# An antibody Fv against a Roseibium Xre-family antitoxin

The starting design was an antibody Fv set against a mostly helical surface of an Xre-family antitoxin from Roseibium. All structures, and all reported gains, losses and neutral effects, were computational estimates rather than measurements.

Target: MNFSDLEELWDTLTEARTRTRPEREQQILDKVEKFDSIHLLEDLLEQHFQTTSIKDISETDFDAATTLAWILIRRLRKSESGSVH

Starting design: VH: DVQLQESGPSLVKPSQTLSLTCSVTGDSVEKNGWSWIRKFPGNRLEYMGYVNSRGRASYNPSLKSRISITRDTSKNQYYLDLNSVTTEDTATYYCANANGQYWGQGTLVTVSA VL: DIVLTQSPATLSVTPGNSVSLSCRASQSIIYFLHWYQQKSHESPRLLIKYASTRLSGIPSRFRGRGRGTRFRLSINSVETEDFGMYFCQQRKSTSPTFGGGTKLEIK

Backbone model:
Amino acid sequence: MNFSDLEELWDTLTEARTRTRPEREQQILDKVEKFDSIHLLEDLLEQHFQTTSIKDISETDFDAATTLAWILIRRLRKSESGSVH
Amino acid sequence: DVQLQESGPSLVKPSQTLSLTCSVTGDSVEKNGWSWIRKFPGNRLEYMGYVNSRGRASYNPSLKSRISITRDTSKNQYYLDLNSVTTEDTATYYCANANGQYWGQGTLVTVSA
Amino acid sequence: DIVLTQSPATLSVTPGNSVSLSCRASQSIIYFLHWYQQKSHESPRLLIKYASTRLSGIPSRFRGRGRGTRFRLSINSVETEDFGMYFCQQRKSTSPTFGGGTKLEIK
């Protein structure tokens, strides 16, 4: 991951933190659904937080959960635009 | 609250399959993810893999050709099978929940001729 | 694979003194680093998740910090029950890895 990728991730997270928790949850769900990848988010959340639902993530874990989710979303976006599939 | 207990043989011969059981109380194997970790002589820890709440497993790439993690939700248990063992598989084996908060006591498995 | 390098391998300390344990990652793991304690004849115990968040019941003398590739676990005023092995673990990748451990022993 280059400097530009890390900067974009941090910008995304910073902007997301200006929103309410329900808005942050819905934004993530909408993005993952757009890539038909809800099962990847569920696997990620279960492995790290013992739940498949972002709504059930504890307050202390929520920042970590959203960070991992946005890393996934960025990977999905790059895979779709990277032309190899 | 949540308790995990490993069981299985303490001695396995080279080329055989190492088979272990983790019995879970205080939580449902069906609802959560569950992992296996081992500790080699010399205090090196290795994450082996896990099985998720849908019964799907994910494995450490170094073990992928010979590892299987499965579950039996009616018995509230999950299992490790490690094929074609060598003496390098001698370790203490732990079951744990996926986020690493709850661990079993560990069981030493020695692989020796 | 993400390699975690812990140093020192062994740390001798007199109870009441403070120590700092180091964990370095071969690539950025952001803050997805956890600290475990393992005493003789016991299972690993998760102390700190996400670099700095203590689990319930963990004494405040344990403090984690770091981001990126460099992480530390501090123990202020070491107590006799603190002696044992300490492992860092990364969980950024789909296959978590552990550091080689630091043994904390009485001086």

Binder residues carry the prefix H: (heavy) or L: (light) and are numbered sequentially along each chain. Residues without a prefix, such as H48 and L68, belong to the target.

The heavy chain met acidic E42, D43 and E46 through CDR-H2, and Q47 and Q50 through CDR-H3. CDR-L1 lay against W10 and the helix bearing D63, A64, T67 and L68, while CDR-L3 reached Q47. Each step tested a mutation against the working design, the best one so far.

## CDR-L1 and CDR-H1

Step 1 was L:Y31R, replacing a tyrosine that packed on A64 and hydrogen-bonded to D63, T67 and the backbone of D63 and A64. The binder was now predicted to bind less readily. No reliable pose emerged, but arginine probably could not reproduce a rigid ring with a well-placed hydroxyl.

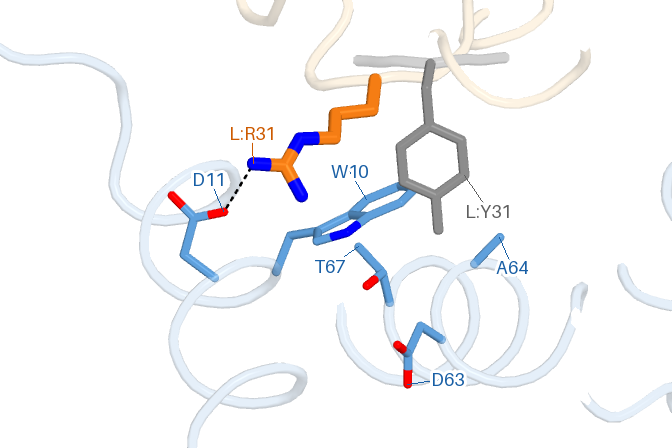
L:Y31R near target W10, D63, A64 and T67, with the old side chain gray, the new one orange and target residues blue. Only one of the repeated predictions is pictured each time, with dashes for its possible hydrogen bonds; the text counts only contacts that most of the models share.

Step 2, H:G33R, changed a CDR-H1 glycine whose backbone hydrogen-bonded to E46 and Q50. With it in place, the model underperformed the working design. Its placement was uncertain; so long a side chain may not have fitted where the backbone approached closely.

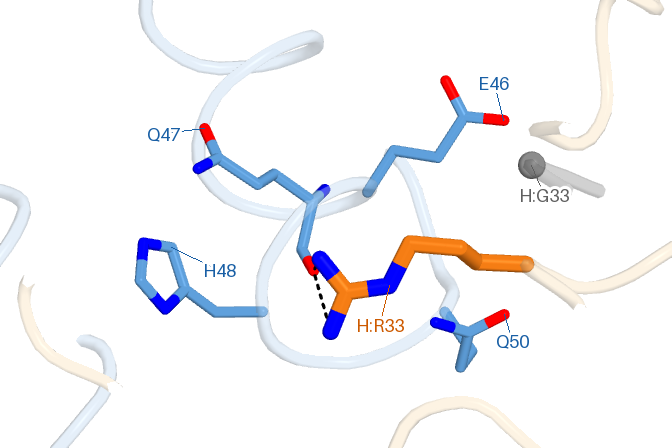
H:G33R near target E46, Q47, H48 and Q50.

Step 3, L:F32W, enlarged the ring packed against A64, T67 and L68. It seemed to strongly disfavor complex formation in the prediction. There was no trustworthy pose to inspect, though the indole was plausibly too bulky.

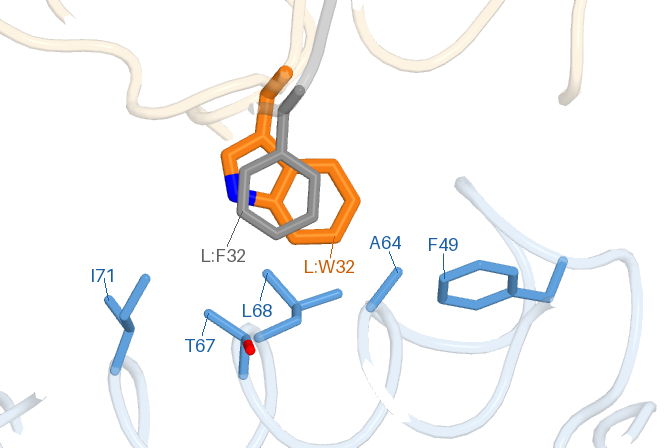
L:F32W near target F49, A64, T67, L68 and I71.

Step 4, L:F32Y, added just a hydroxyl to that same ring. Predicted binding was greatly reduced, again without a dependable structure. The largely nonpolar patch may have offered the hydroxyl neither room nor a partner.

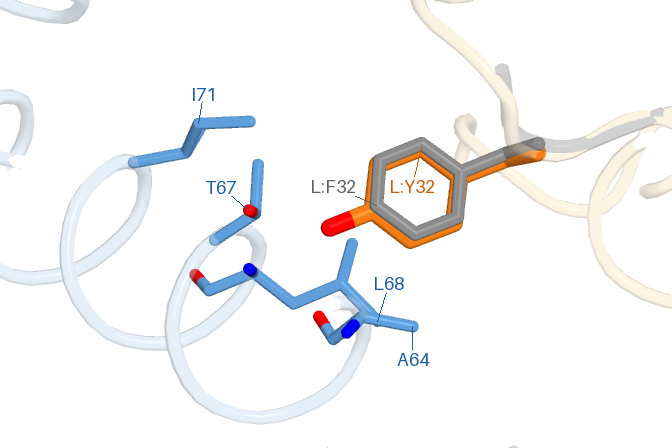
L:F32Y, laid onto the earlier design's pose, near target A64, T67, L68 and I71.

## The heavy chain around E46 and Q50

Step 5 was H:A98Y, at a CDR-H3 alanine resting on Q47. The modelled complex was about as tight as before, so alanine stayed. Tyrosine packed on F49 and Q50, but the pose shifted. New packing on E46, T67 and I71 apparently only offset losses that included the H:G33–E46 and H:N52–D43 hydrogen bonds.

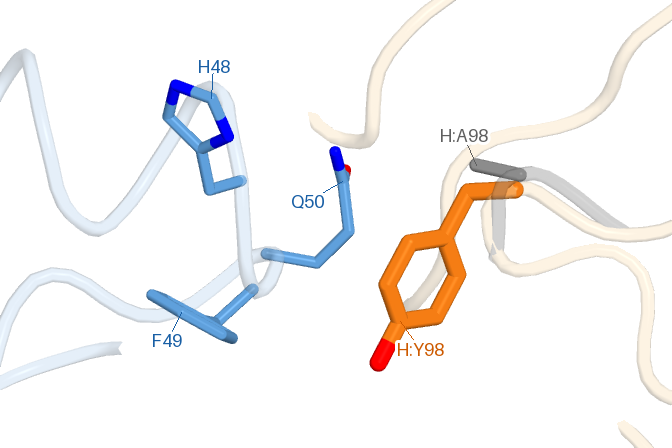
H:A98Y near target H48, F49 and Q50, with the old binder laid onto the new pose.

Step 6, H:G33N, returned to the glycine bonded to E46 and Q50. The change was computed to be roughly affinity-neutral and was not kept. Asparagine hydrogen-bonded to the E46 backbone and packed on Q50. The light chain gained contacts, while the H:R54–E42 salt bridge was among those lost. A modest side chain seemed tolerable here, unlike arginine.

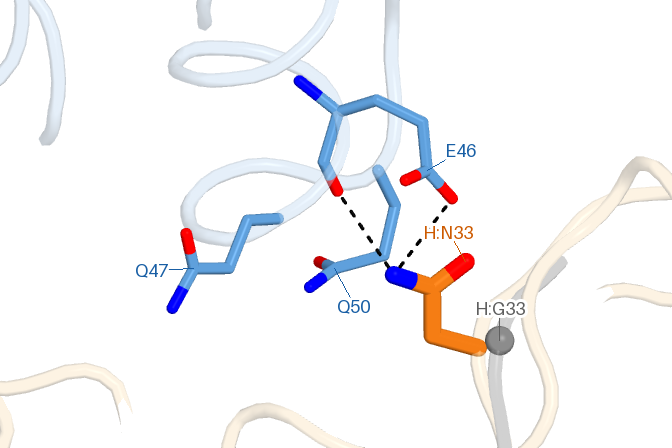
H:G33N near target E46, Q47 and Q50, with the old binder laid onto the new pose.

Step 7 was H:N99P, at a CDR-H3 asparagine packed against Q50. The binder was now expected to bind more readily, and this became the working design. Proline touched H48, F49 and Q50, and H:N97 gained a hydrogen bond to Q50. The ring likely supplied a compact nonpolar surface and may have stiffened the loop.

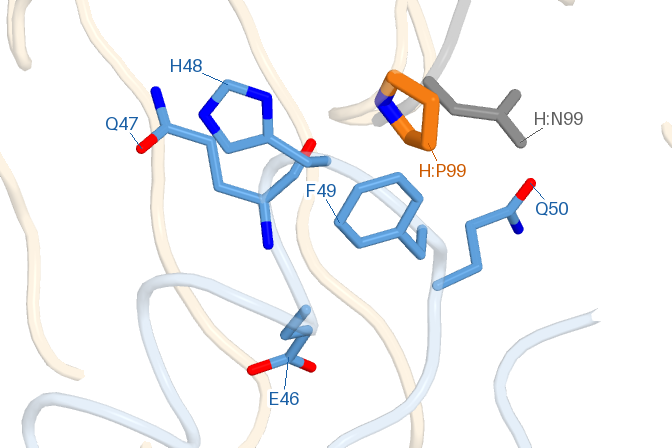
H:N99P near target E46, Q47, H48, F49 and Q50.

Step 8, H:S53R, replaced a CDR-H2 serine that bonded to E46 through both backbone and side chain. The variant appeared to match the working design in predicted binding, so serine stayed. Arginine kept the backbone bond, formed a salt bridge with E42 and packed on E46 and T52, perhaps just repaying the lost hydroxyl bond.

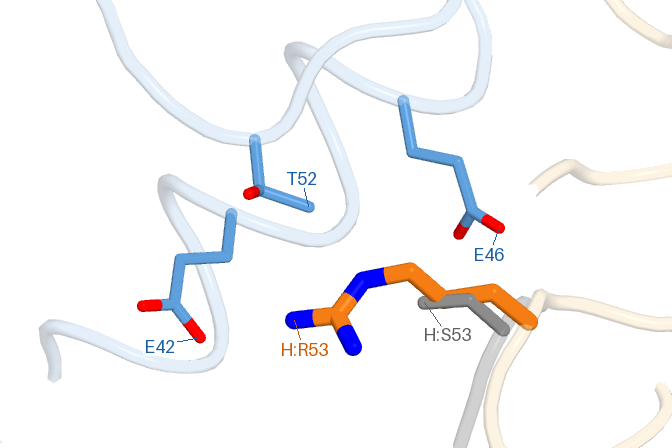
H:S53R near target E42, E46 and T52.

## The light chain at Q47 and L68

Step 9, L:R91S, shortened a CDR-L3 arginine that hydrogen-bonded to the Q47 backbone. In the model, this disfavored complex formation. Serine only grazed H48, and H:P99 lost its contact with F49. The arginine's reach probably mattered.

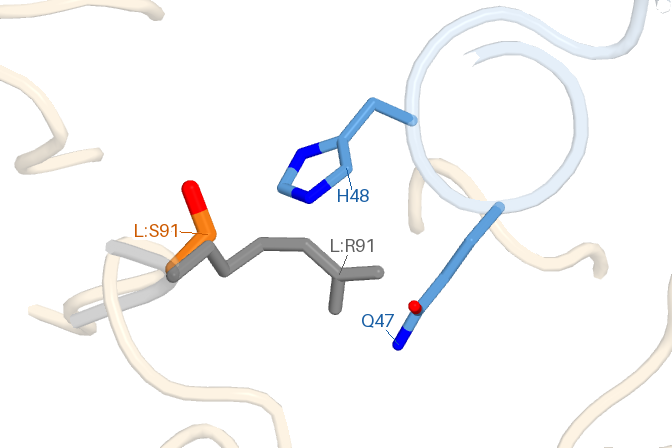
L:R91S near target Q47 and H48.

Step 10 retried L:F32Y at the ring on A64, T67 and L68, now alongside H:N99P. Computed binding was sharply reduced, and the pose was unresolved. The altered CDR-H3 evidently did not make the hydroxyl acceptable.

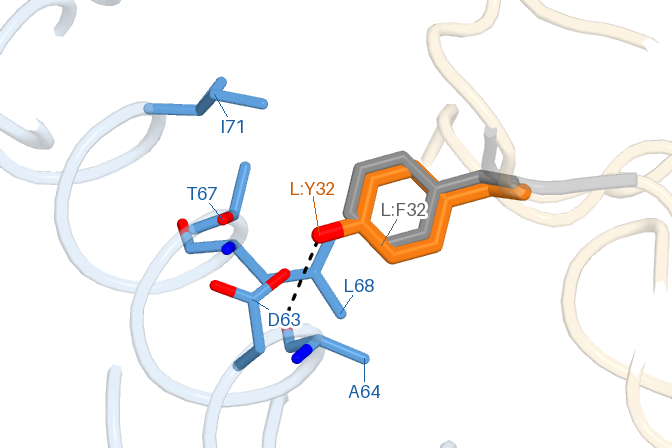
L:F32Y near target D63, A64, T67, L68 and I71.

## The heavy chain by D43 and E46

Step 11 was H:K31L, at a CDR-H1 lysine that merely brushed E46. The predicted complex was essentially no different, and lysine stayed. Leucine made equally little contact, suggesting a peripheral position.

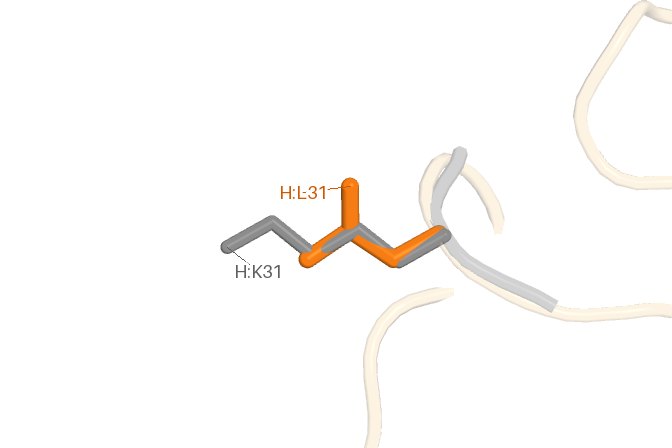
H:K31L, with no target residue close enough to be drawn.

Step 12, H:N52S, trimmed the CDR-H2 asparagine hydrogen-bonded to D43. It was predicted to enhance affinity and joined H:N99P in the working design. Serine itself hardly touched D43 or E46. Elsewhere, H:R56 packed on H39, L:S28 packed on L6 and L:Q27 bonded to the M1 backbone, while the H:G33–E46, H:P99–F49 and L:Y31–T67 contacts disappeared. The smaller residue may have let the Fv settle differently, though its own contacts did not explain the gain.

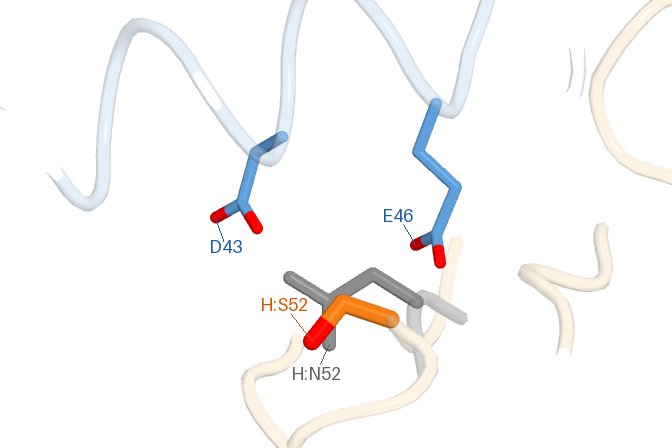
H:N52S near target D43 and E46.

## CDR-L3 and CDR-L1

Step 13 was L:P96W, at a CDR-L3 proline with no consistent target contact. The binder was now predicted to bind far less readily. Tryptophan packed on Q47 and H48 and the L:Y31–T67 bond returned, but the recently gained contacts with H39, M1 and L6 vanished. Its bulk, or the loss of proline's constraint, may have disturbed the fit.

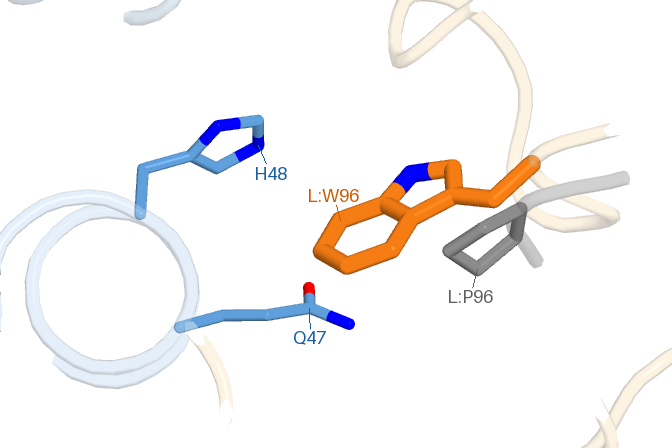
L:P96W near target Q47 and H48.

Step 14, L:Y31F, removed the hydroxyl from a tyrosine then bonded to D63 and the A64 backbone and packed on A64. The variant fell short of the working design in computed binding. Phenylalanine packed on A64 and T67 but made no hydrogen bonds. Together with step 1, this suggested that the site wanted both ring and hydroxyl.

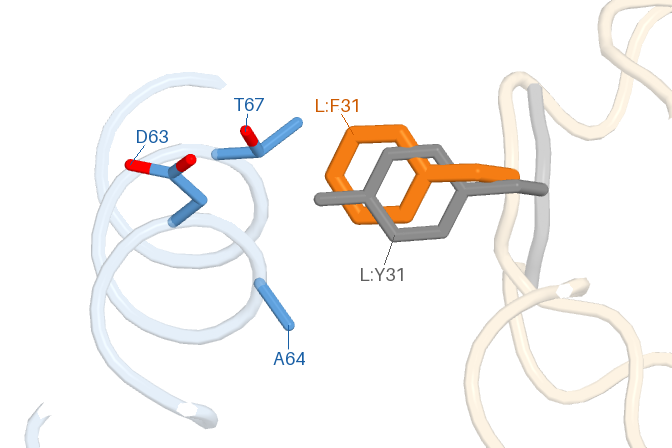
L:Y31F near target D63, A64 and T67.

Step 15 repeated L:R91S, with the arginine now bonded to the Q47 backbone and, through its own backbone, to H48. Complex formation was again disfavored in the model. Serine retained the H48 bond but lost the one to Q47, and L:Y50 lost its hydrogen bond to H48. The long side chain seemed to support neighboring contacts too.

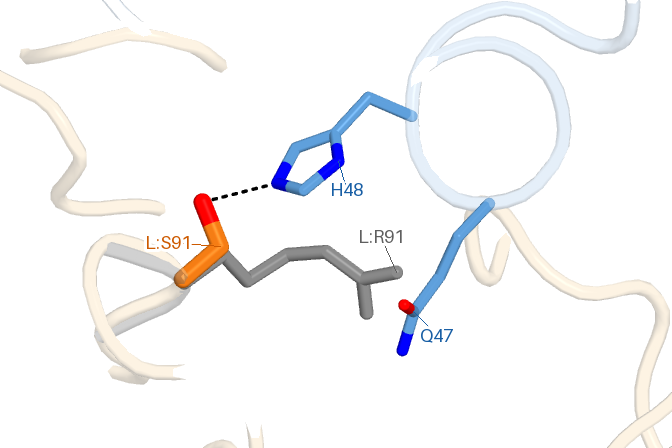
L:R91S near target Q47 and H48.

Step 16, L:F32I, put a smaller branched residue in place of the ring on A64, T67 and L68. Predicted binding was about unaltered, and phenylalanine stayed. Isoleucine packed only on L68. Gains by L:I30 on L9 and L:Y31 on T67 apparently compensated for this and for the lost H:R56–H39 and L:R91–H48 contacts. The site seemed to accept a smaller hydrophobe, but not extra bulk or polarity.

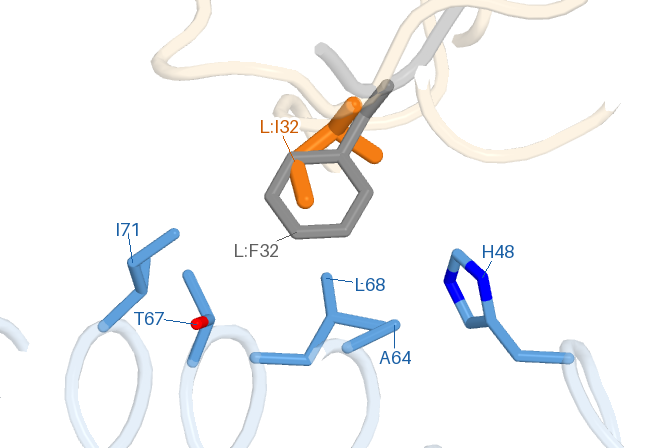
L:F32I near target H48, A64, T67, L68 and I71.

Step 17 was L:K92V, at a CDR-L3 lysine lying against M1. The modelled complex was tighter, and the mutation was kept. Valine's backbone hydrogen-bonded to R75. Because this was a backbone contact, the side chain's role was probably indirect: removing a positive charge may have eased the arginine's approach.

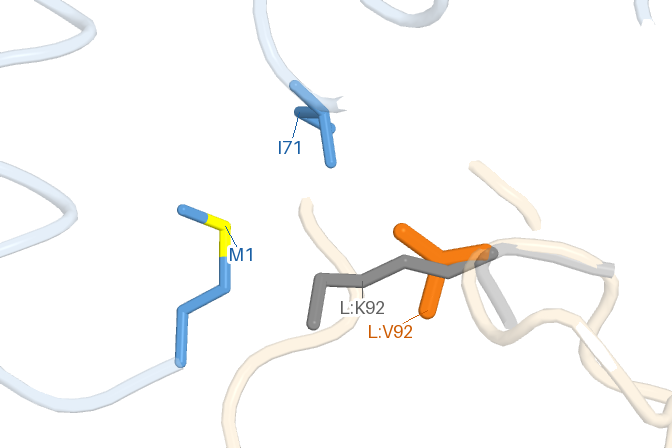
L:K92V near target M1 and I71.

## What the target wanted

The best design overall carried H:N52S/H:N99P/L:K92V. It had a confidently modelled interface and was predicted to bind far better than the start.

Final design: VH: DVQLQESGPSLVKPSQTLSLTCSVTGDSVEKNGWSWIRKFPGNRLEYMGYVSSRGRASYNPSLKSRISITRDTSKNQYYLDLNSVTTEDTATYYCANAPGQYWGQGTLVTVSA VL: DIVLTQSPATLSVTPGNSVSLSCRASQSIIYFLHWYQQKSHESPRLLIKYASTRLSGIPSRFRGRGRGTRFRLSINSVETEDFGMYFCQQRVSTSPTFGGGTKLEIK

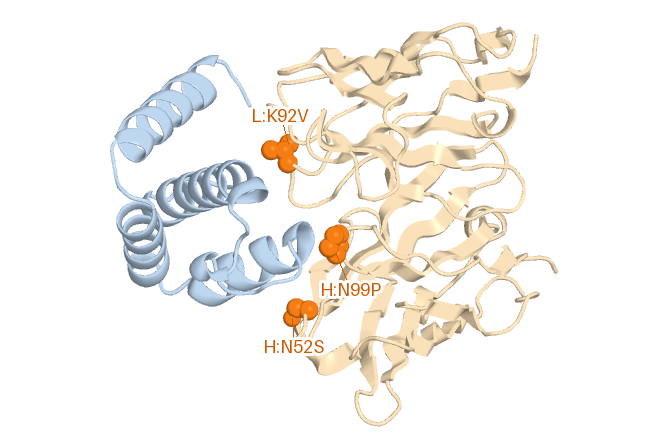
The whole final complex, with the target pale blue, the binder pale orange and side chains that differ from the start as orange spheres.

On the light chain, the predictions favored tyrosine at L:31 to bond with D63 and the A64 backbone, and phenylalanine or isoleucine at L:32 against L68. They favored arginine at L:91 to reach the Q47 backbone, and valine over lysine at L:92 near R75. Untested but present in the final model were L:Y50 on H48, F49 and A64, the L:K49–D61 salt bridge, and L:Q27 and L:S28 at the target's N-terminus.

On the heavy chain, they favored proline at H:99 against H48 and Q50, and a small serine at H:52. The acidic patch was met by H:R54 and H:R56 at E42, H:R56 at D43, and the hydroxyls of H:Y50 and H:S53 at E46. Another arginine at H:53 brought no clear benefit.

The predictions argued most strongly against tryptophan or tyrosine at L:32 and tryptophan at L:96, and also against arginine at H:33, arginine or phenylalanine at L:31, and serine at L:91. Overall they favored compact substitutions that preserved the main anchors, since contacts added by larger side chains often came with losses elsewhere.